The starting design is a 64-residue helical minibinder set against the ribonuclease VapC. Its third helix lies along the target and supplies most of the interface, while its second helix meets a neighbouring patch. All structures and rankings here come from computed predictions, with no affinity measured.

Target sequence: MRKVLIDTNIYSLAMKGDPPTVQVLKKIDQIGFSAVSIGELFSGFKAGNRESENREELNIFLDSPRVVIHALDEETADFYATILNNLKKAGTPIPTNDIWLAAVAFQHGYKLYSRDRHFKLIPGLARIDTQP

Starting binder: MTNEEIKELFQEAIRAIEESGAGPPDYETYKTALVDEKYSGLSEEERDKIKSRVALEFVLWLMN

The predicted pose of the binder on its target:
């Protein structure tokens, strides 16, 4: 697998050393990570009691040459709007941040690595098999 | 503890996980048990500091 976007749940599993997650991530050349996911992680760090340690871990992860951080821009917003309208027409709403993550995946040509079943509702989204 | 001692502790933990086969506890669980057993004479705060330092070695290993 060459190029994968991960969500915050996969990040957390990786940091805990979850064996299937570690095995997948060790094989990937480029790991994408969105500003939306960073915001979610920062929010969780601030709500907990280990913010300093958690930010140090995240800094090492983000500083890796294997990791690319993606901001949201106008092109991302165009993908977002298309996905959102398709989900509305299908009557299958999903969380807003999941739509942003899918938009980043389409924009940059990532396969998405996530356990969240909501992503099945987005046609054409390439995904990694999350089975053990 | 020195940085070398932390790296040795990380290497001990990761080697045990790699050797355990198809169903090991995750690294966090194994690291916690190892530090708590090996450094039971230290305070919980001191052991938590060791655990945090070992966790950083794990992230370096994963990402390199």
């Amino acid at each position: 697998m060459r190029k994968v976007l991960i969500d915050t749940n996969i990040y957390s599993l990786a940091m805990k050393g979850d064996p299937p997650t570690v095995q997948v991530l060790k094989k990937i050349d480029q790991i994408g990570f969105s500003a939306v996911s960073i915001g979610e992680l920062f929010s969780g760090f601030k709500a907990g009691n280990r913010e300093s340690e958690n930010r140090e871990e995240l800094n090492i992860f983000l500083d890796s040459p294997r990791v690319v951080i993606h901001a949201l821009d106008e092109e991302t917003a165009d993908f977002y709007a298309t996905i959102l309208n398709n989900l509305k027409k299908a009557g299958t709403p999903i969380p807003t941040n999941d739509i942003w993550l899918a938009a980043v995946a389409f924009q940059h040509g990532y396969k998405l690595y996530s356990r969240d079943r909501h992503f099945k509702l987005i046609p054409g989204l390439a995904r990694i098999d999350t089975q053990p | 503890m020195t940085n070398e001692e932390i790296k040795e502790l990380f290497q001990e933990a990761i080697r045990a996980i790699e050797e355990s086969g198809a169903g090991p506890p995750d690294y966090e669980t194994y690291k916690t048990a190892l530090v708590d057993e090996k450094y039971s004479g230290l305070s919980e705060e001191e052991r938590d500091k060791i655990k945090s330092r070992v966790a950083l070695e794990f992230v370096l290993w994963l990402m390199n």

On the third helix, binder Leu56, Val59 and Leu60 gather around target Ile60, and binder Phe58 rests on target Met15 and Gly17. Binder Trp61, Leu62 and Met63 cover target Ala14, Val22 and Phe61, with backbone hydrogen bonds to target Lys26, Arg66 and Ser64. On the second helix, binder Tyr27 and Glu28 bond backbone to backbone with target Lys16. Each design below is made from the best so far, called the parent.

## Design 1: position 58

Q: What happens on changing binder Phe58 to Asp?

A: Predicted affinity falls sharply, and the parent stays. The ring lies against target Met15 and Gly17, whereas the Asp design cannot be placed reliably. A short, charged side chain is probably a poor cover for this largely nonpolar patch.

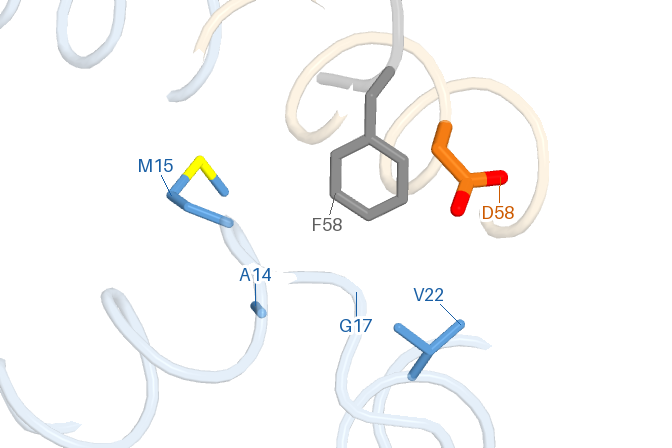
Binder Phe58 to Asp, with the old side chain in gray, the new in orange, and target Ala14, Met15, Gly17 and Val22 in blue. The close-ups each come from a single predicted structure, whose polar contacts are dashed; a bond that most other predictions lack is treated as absent in the text.

## Design 2: positions 26 and 56

Q: How does the binder fare with Asp26 to Ala, in the loop before helix two, plus Leu56 to Thr?

A: It ranks lower, so neither edit is kept. Leu56 spans target Glu56, Glu57 and Ile60, but the shorter Thr reaches only Ile60. Ala26 gives up Asp's faint contact with target residues 16 to 19. Binder Glu28 also stops resting on target Lys16, though binder Pro24 picks up target Asp18. Thinner packing may be the cost, but the edits cannot be judged separately.

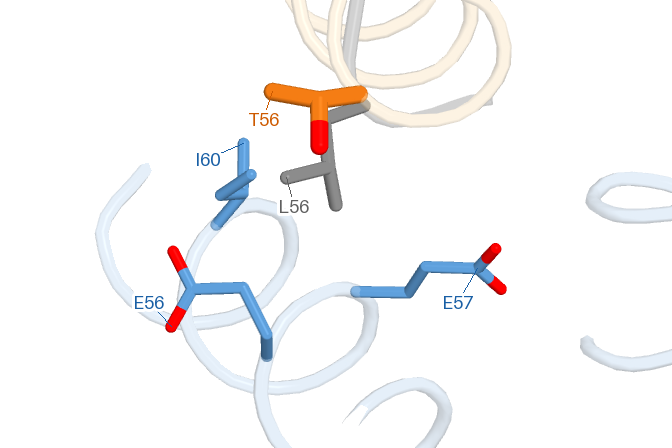
Binder Leu56 to Thr beside target Glu56, Glu57 and Ile60.

## Design 3: positions 61 and 62

Q: What about Trp61 to Tyr with Leu62 to Met, near the binder's C-terminus?

A: The pair is far inferior by the score and is dropped. In the parent, Trp61 lies on target Val22 and Lys26, and Leu62 on target Ala14 and Val22. No dependable binding position emerges after these seemingly conservative edits, suggesting that exact shape matters at one or both sites.

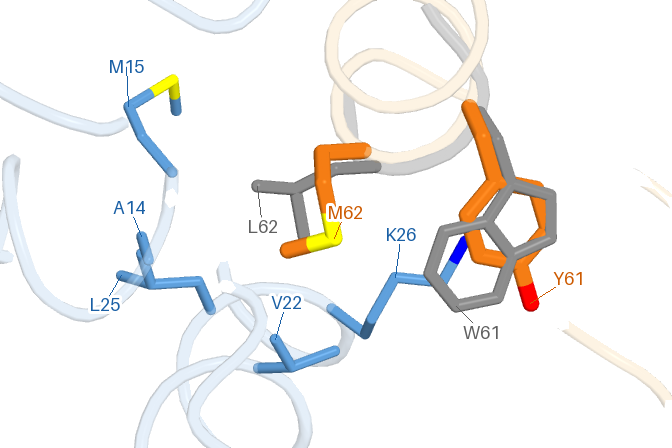
Binder Trp61 to Tyr and Leu62 to Met, overlaid on the parent's pose, with target Ala14, Met15, Val22, Leu25 and Lys26.

## Design 4: position 56

Q: Where does binder Leu56 to Phe rank?

A: Far below the parent, which stays. Leucine fits against target Glu56, Glu57 and Ile60, while with Phe the binder's placement becomes uncertain. A rigid ring may be too bulky to sit against this target helix.

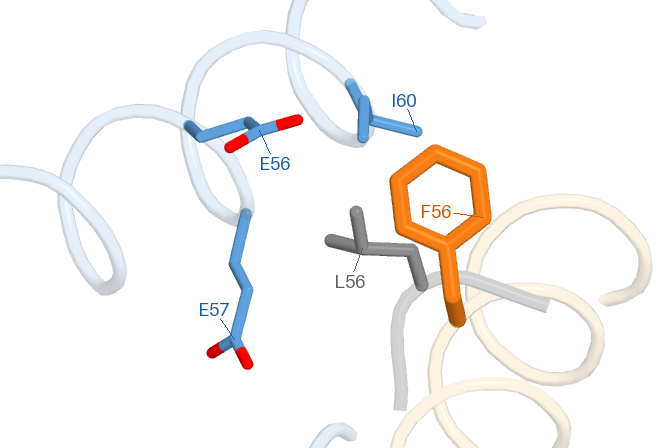
Binder Leu56 to Phe with target Glu56, Glu57 and Ile60.

## Design 5: positions 56 and 58

Q: What comes of pairing binder Leu56 to Tyr with Phe58 to Pro?

A: The design is predicted to bind much more weakly and is set aside. The parent's contacts around target Ile60 and Met15 give way to a complex too uncertain to interpret. Tyr may be oversized, and proline both removes a ring and tends to break helices, so either could be responsible.

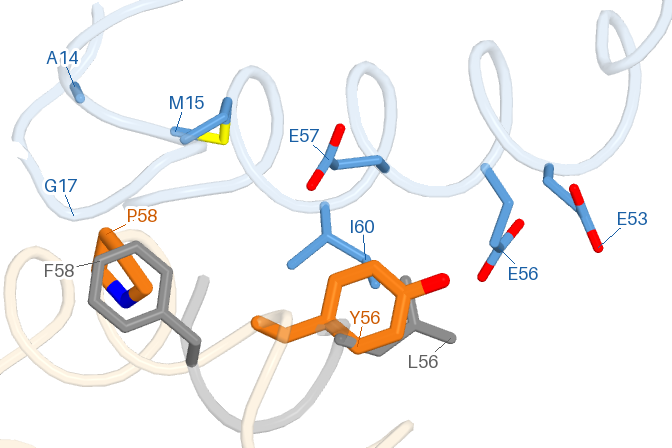
Binder Leu56 to Tyr and Phe58 to Pro, with target residues including Met15, Gly17, Glu57 and Ile60.

## Design 6: position 27

Q: What does binder Tyr27 to Phe, which removes a hydroxyl from helix two, do?

A: Predicted affinity rises greatly, and this becomes the parent. Phe27 keeps the backbone bond to target Lys16 and the contact with target Gly17, and adds a backbone bond to that glycine. Binder Asp26 also settles against target Lys16. Without its hydroxyl, the ring may seat in a way that lets the two backbones pair more closely.

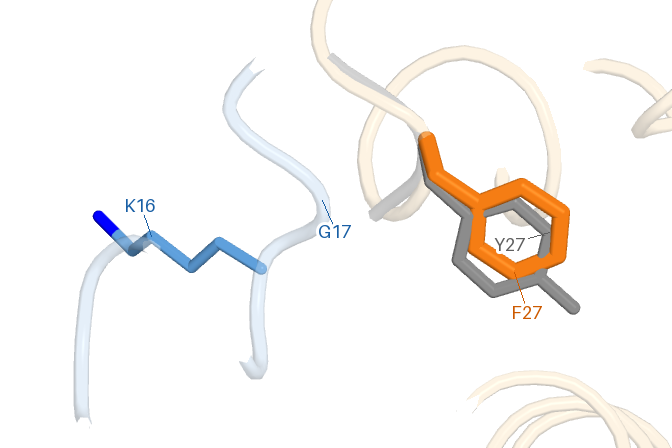
Binder Tyr27 to Phe next to target Lys16 and Gly17.

## Design 7: position 26

Q: How does a charge reversal in the binder's loop, Asp26 to Lys, play out?

A: It is inferior by the score and is not kept. Asp rests on target Lys16, and the new Lys extends that contact to target Gly17 and Asp18. It also brings a positive charge close to target Lys16, and the repulsion plausibly outweighs the added packing.

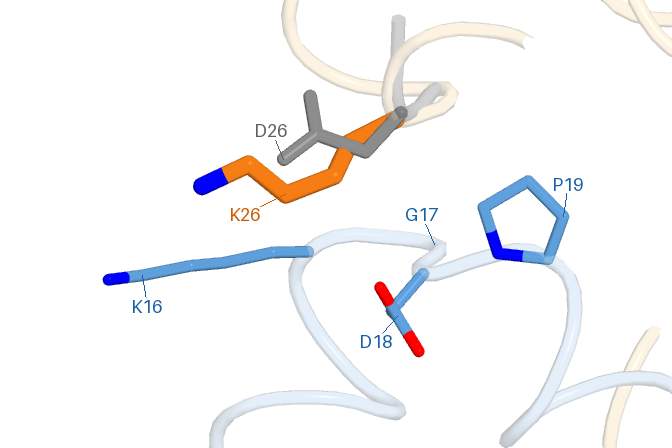
Binder Asp26 to Lys with target Lys16, Gly17, Asp18 and Pro19.

## Design 8: position 59

Q: What follows from binder Val59 to Lys, in helix three?

A: Predicted affinity falls steeply, so Val stays. Valine touches target Met15, Glu57 and Ile60. Lysine forms a salt bridge with Glu57 but leaves Met15. Binder Leu56 also loses target Glu56 and Glu57, and binder Ser52 loses its hydrogen bond to target Arg50. The salt bridge apparently cannot replace a compact hydrophobic fit.

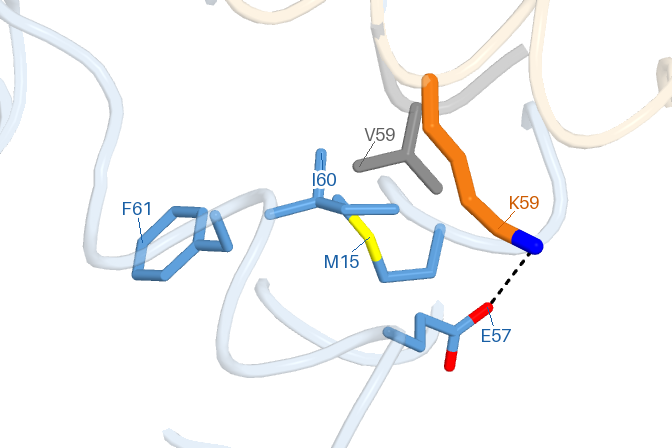
Binder Val59 to Lys among target Met15, Glu57, Ile60 and Phe61.

## Design 9: position 24

Q: What is the effect of Pro24 to Gly in the binder's loop?

A: The design ranks higher and takes over as parent. Proline has no consistent target contact, and glycine only grazes target Pro19, but nearby binder Asp26 now reaches target Gly17. The benefit may be indirect, with a more flexible loop letting its neighbours settle.

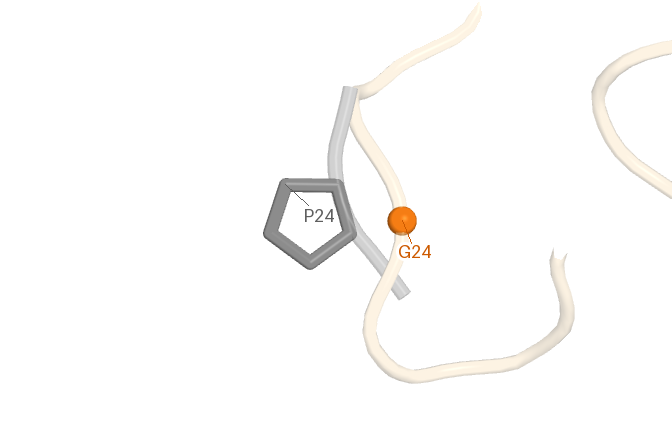
Binder Pro24 to Gly, with no target residue near enough to draw.

## Design 10: positions 26 and 62

Q: How do binder Asp26 to Thr and Leu62 to Pro do together?

A: They rank far lower, and both are discarded. In the parent, Asp26 meets target Lys16 and Gly17, while Leu62 contacts target Ala14, Val22 and Lys26 and bonds through its backbone to target Arg66. The edited binder has no trustworthy placement. Proline distorting the helix end is a likely cause, though it is not tested alone.

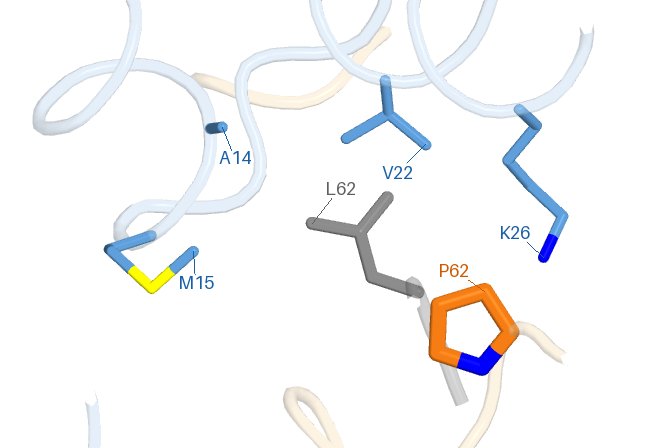
Binder Leu62 to Pro, overlaid on the parent's pose, with target Ala14, Met15, Val22 and Lys26.

## Design 11: position 22

Q: And Ala22 to Val, in the binder's loop?

A: Predicted affinity is about unchanged, and the parent stays. Alanine just brushes target Pro19 and Pro20, whereas valine sits against both and against target Gln23. Extra contact at this edge seems to add little.

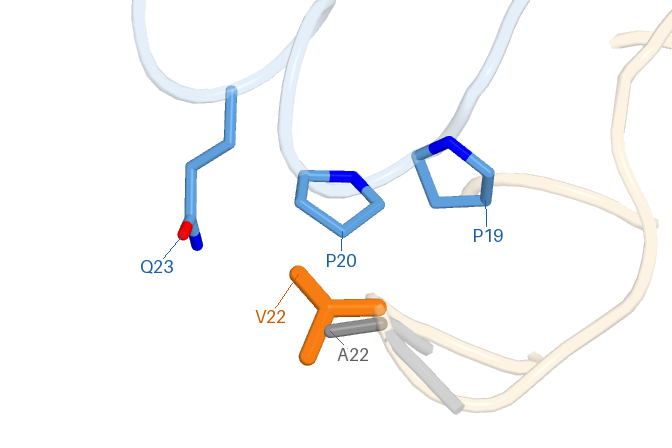
Binder Ala22 to Val by target Pro19, Pro20 and Gln23.

## Design 12: position 27

Q: How does binder Phe27 to Lys compare with the parent?

A: It is predicted to bind far more weakly, so Phe remains. Lysine still touches target Gly17, but the backbone bonds to target Lys16 and Gly17 vanish, and binder Asp26 slips off that glycine. The ring may help hold this segment in position.

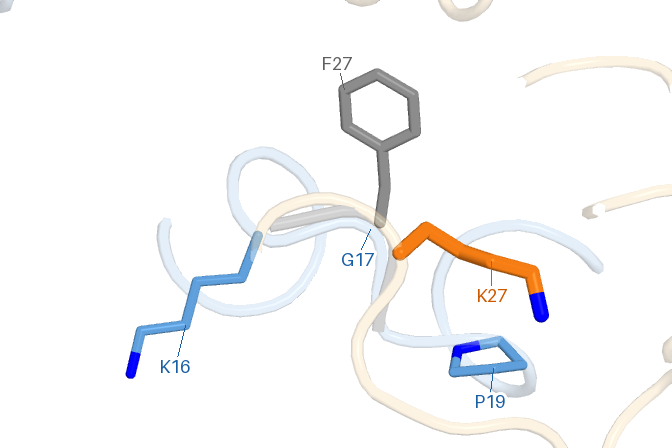
Binder Phe27 to Lys with target Lys16, Gly17 and Pro19.

## Design 13: position 52

Q: What does an added methyl group, binder Ser52 to Thr, bring to helix three?

A: The design ranks about level and is not carried forward. Both side chains have a hydroxyl, and both residues hydrogen-bond to target Arg50. Threonine also leans on target Glu53, with no evident benefit.

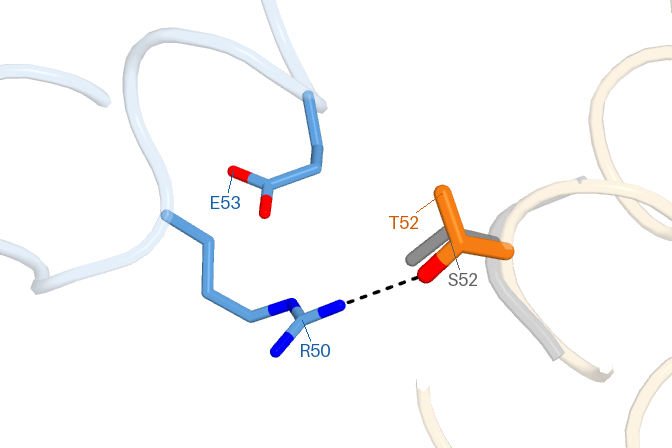
Binder Ser52 to Thr near target Arg50 and Glu53.

## Design 14: positions 17 and 60

Q: What happens with Ile17 to Tyr in the binder's first helix and Leu60 to Lys in its third?

A: This design is predicted to bind more tightly, and both edits pass into the new parent. Ile17 makes no lasting target contact, but Tyr lies against target Gly17 and Pro19 and hydrogen-bonds to the glycine's backbone. Binder Phe27 no longer packs against that glycine, though its backbone bonds remain. Binder Lys60 touches target Ile60 as Leu does, presumably through its hydrocarbon stem. The tyrosine is a tempting explanation, but the gain belongs to the pair.

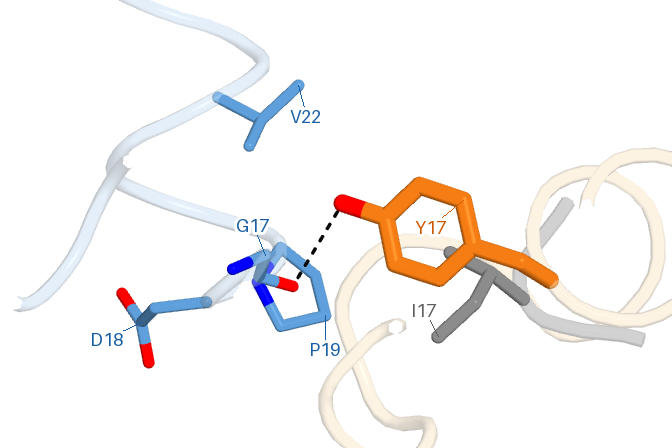
Binder Ile17 to Tyr with target Gly17, Asp18, Pro19 and Val22.

## Design 15: positions 27 and 63

Q: How does binder Phe27 to Lys fare alongside Met63 to Trp?

A: Predicted affinity falls a long way, and the parent stands. Met63 contacts target Phe61 and Ser64, while Trp spreads over target Tyr11, Ala14, Met15, Leu25, Ile31 and Phe61. Binder Lys27 bonds to the backbone of target Met15 and Lys16, but no longer Gly17. Meanwhile, binder Glu28 loses its hold on target Lys16, and binder Ser52 its bond to target Arg50. These losses may outweigh the new packing. Since Lys27 already ranks poorly alone, the effect of Trp63 itself is unresolved.

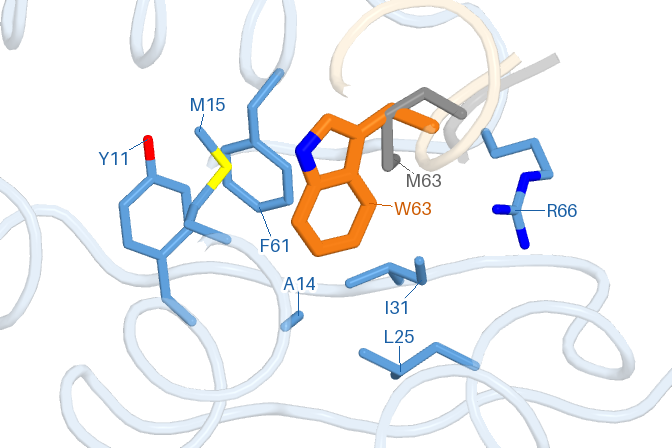
Binder Met63 to Trp among target Tyr11, Ala14, Met15, Leu25, Ile31, Phe61 and Arg66.

## Design 16: positions 48 and 58

Q: What about binder Asp48 to Thr with Phe58 to Tyr, both in helix three?

A: The result is far inferior by the score, and neither edit is kept. The binder docks differently: its residue 58 leaves target Gly17 and merely skims target Gly124, and Thr48 loses Asp's slight touch on target Arg50. The added hydroxyl may not suit the ring's original site, although the other edit could contribute.

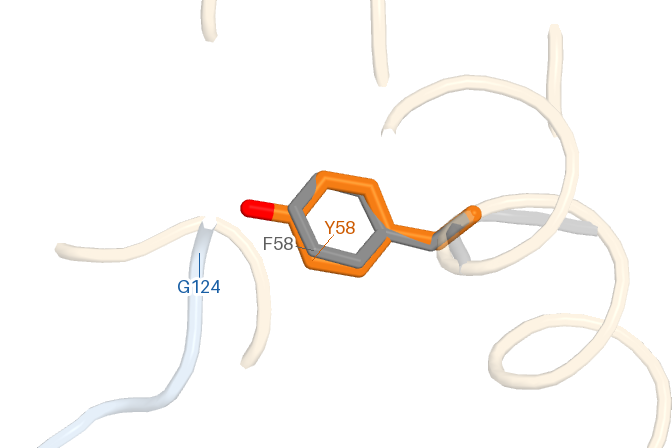
Binder Phe58 to Tyr near target Gly124, with the parent overlaid on this design's pose.

## Design 17: position 26

Q: Where does Asp26 to Tyr, in the binder's loop, rank?

A: Roughly even with the parent, which is retained. Asp touches target Gly17 and sits near the like charge of target Asp18. Tyrosine removes that pairing and lies along target Lys16, Gly17 and Asp18. The contacts do not explain why no gain follows.

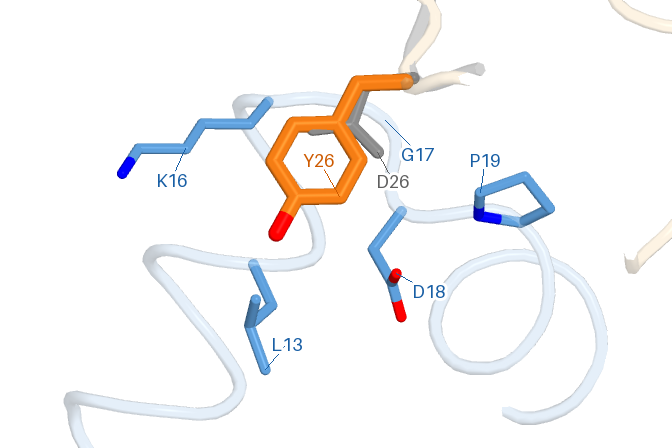
Binder Asp26 to Tyr with target Leu13, Lys16, Gly17, Asp18 and Pro19.

## What the predictions favor

The best overall is design 14, which ranks far above the start and has a confidently predicted interface. It carries the binder edits Ile17 to Tyr, Pro24 to Gly, Tyr27 to Phe and Leu60 to Lys.

Final binder: MTNEEIKELFQEAIRAYEESGAGGPDFETYKTALVDEKYSGLSEEERDKIKSRVALEFVKWLMN

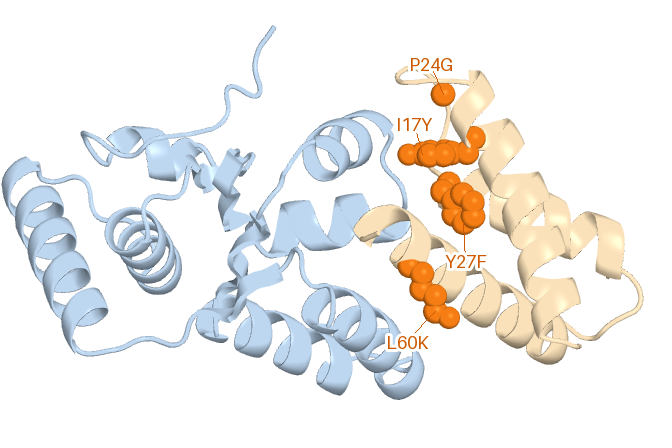
The whole final complex, with the target in pale blue, the binder in pale orange and side chains that differ from the start as orange spheres.

The predictions favor a well-fitted hydrophobic face on the binder's third helix: Leu56 and Val59 against target Ile60 and its neighbours, Phe58 against target Gly17, and Trp61, Leu62 and Met63 providing both packing and backbone bonds. Binder position 60 accepts Lys, at least alongside Tyr17, and either Ser or Thr at 52 serves to reach target Arg50.

They also favor backbone pairing with target Lys16 and Gly17 through binder residues 27 and 28. Phe is the best residue tried at 27, Gly is preferred to Pro at 24, and binder Tyr17 adds a hydrogen bond to the same patch.

The binder edits to avoid, by these predictions, are Lys at 26, 27 or 59, Asp at 58, Phe at 56 and probably proline in the third helix. Extra contact from binder positions 22, 26 or 52 earns little, so the priority is to preserve the hydrophobic fit and the backbone pairing together.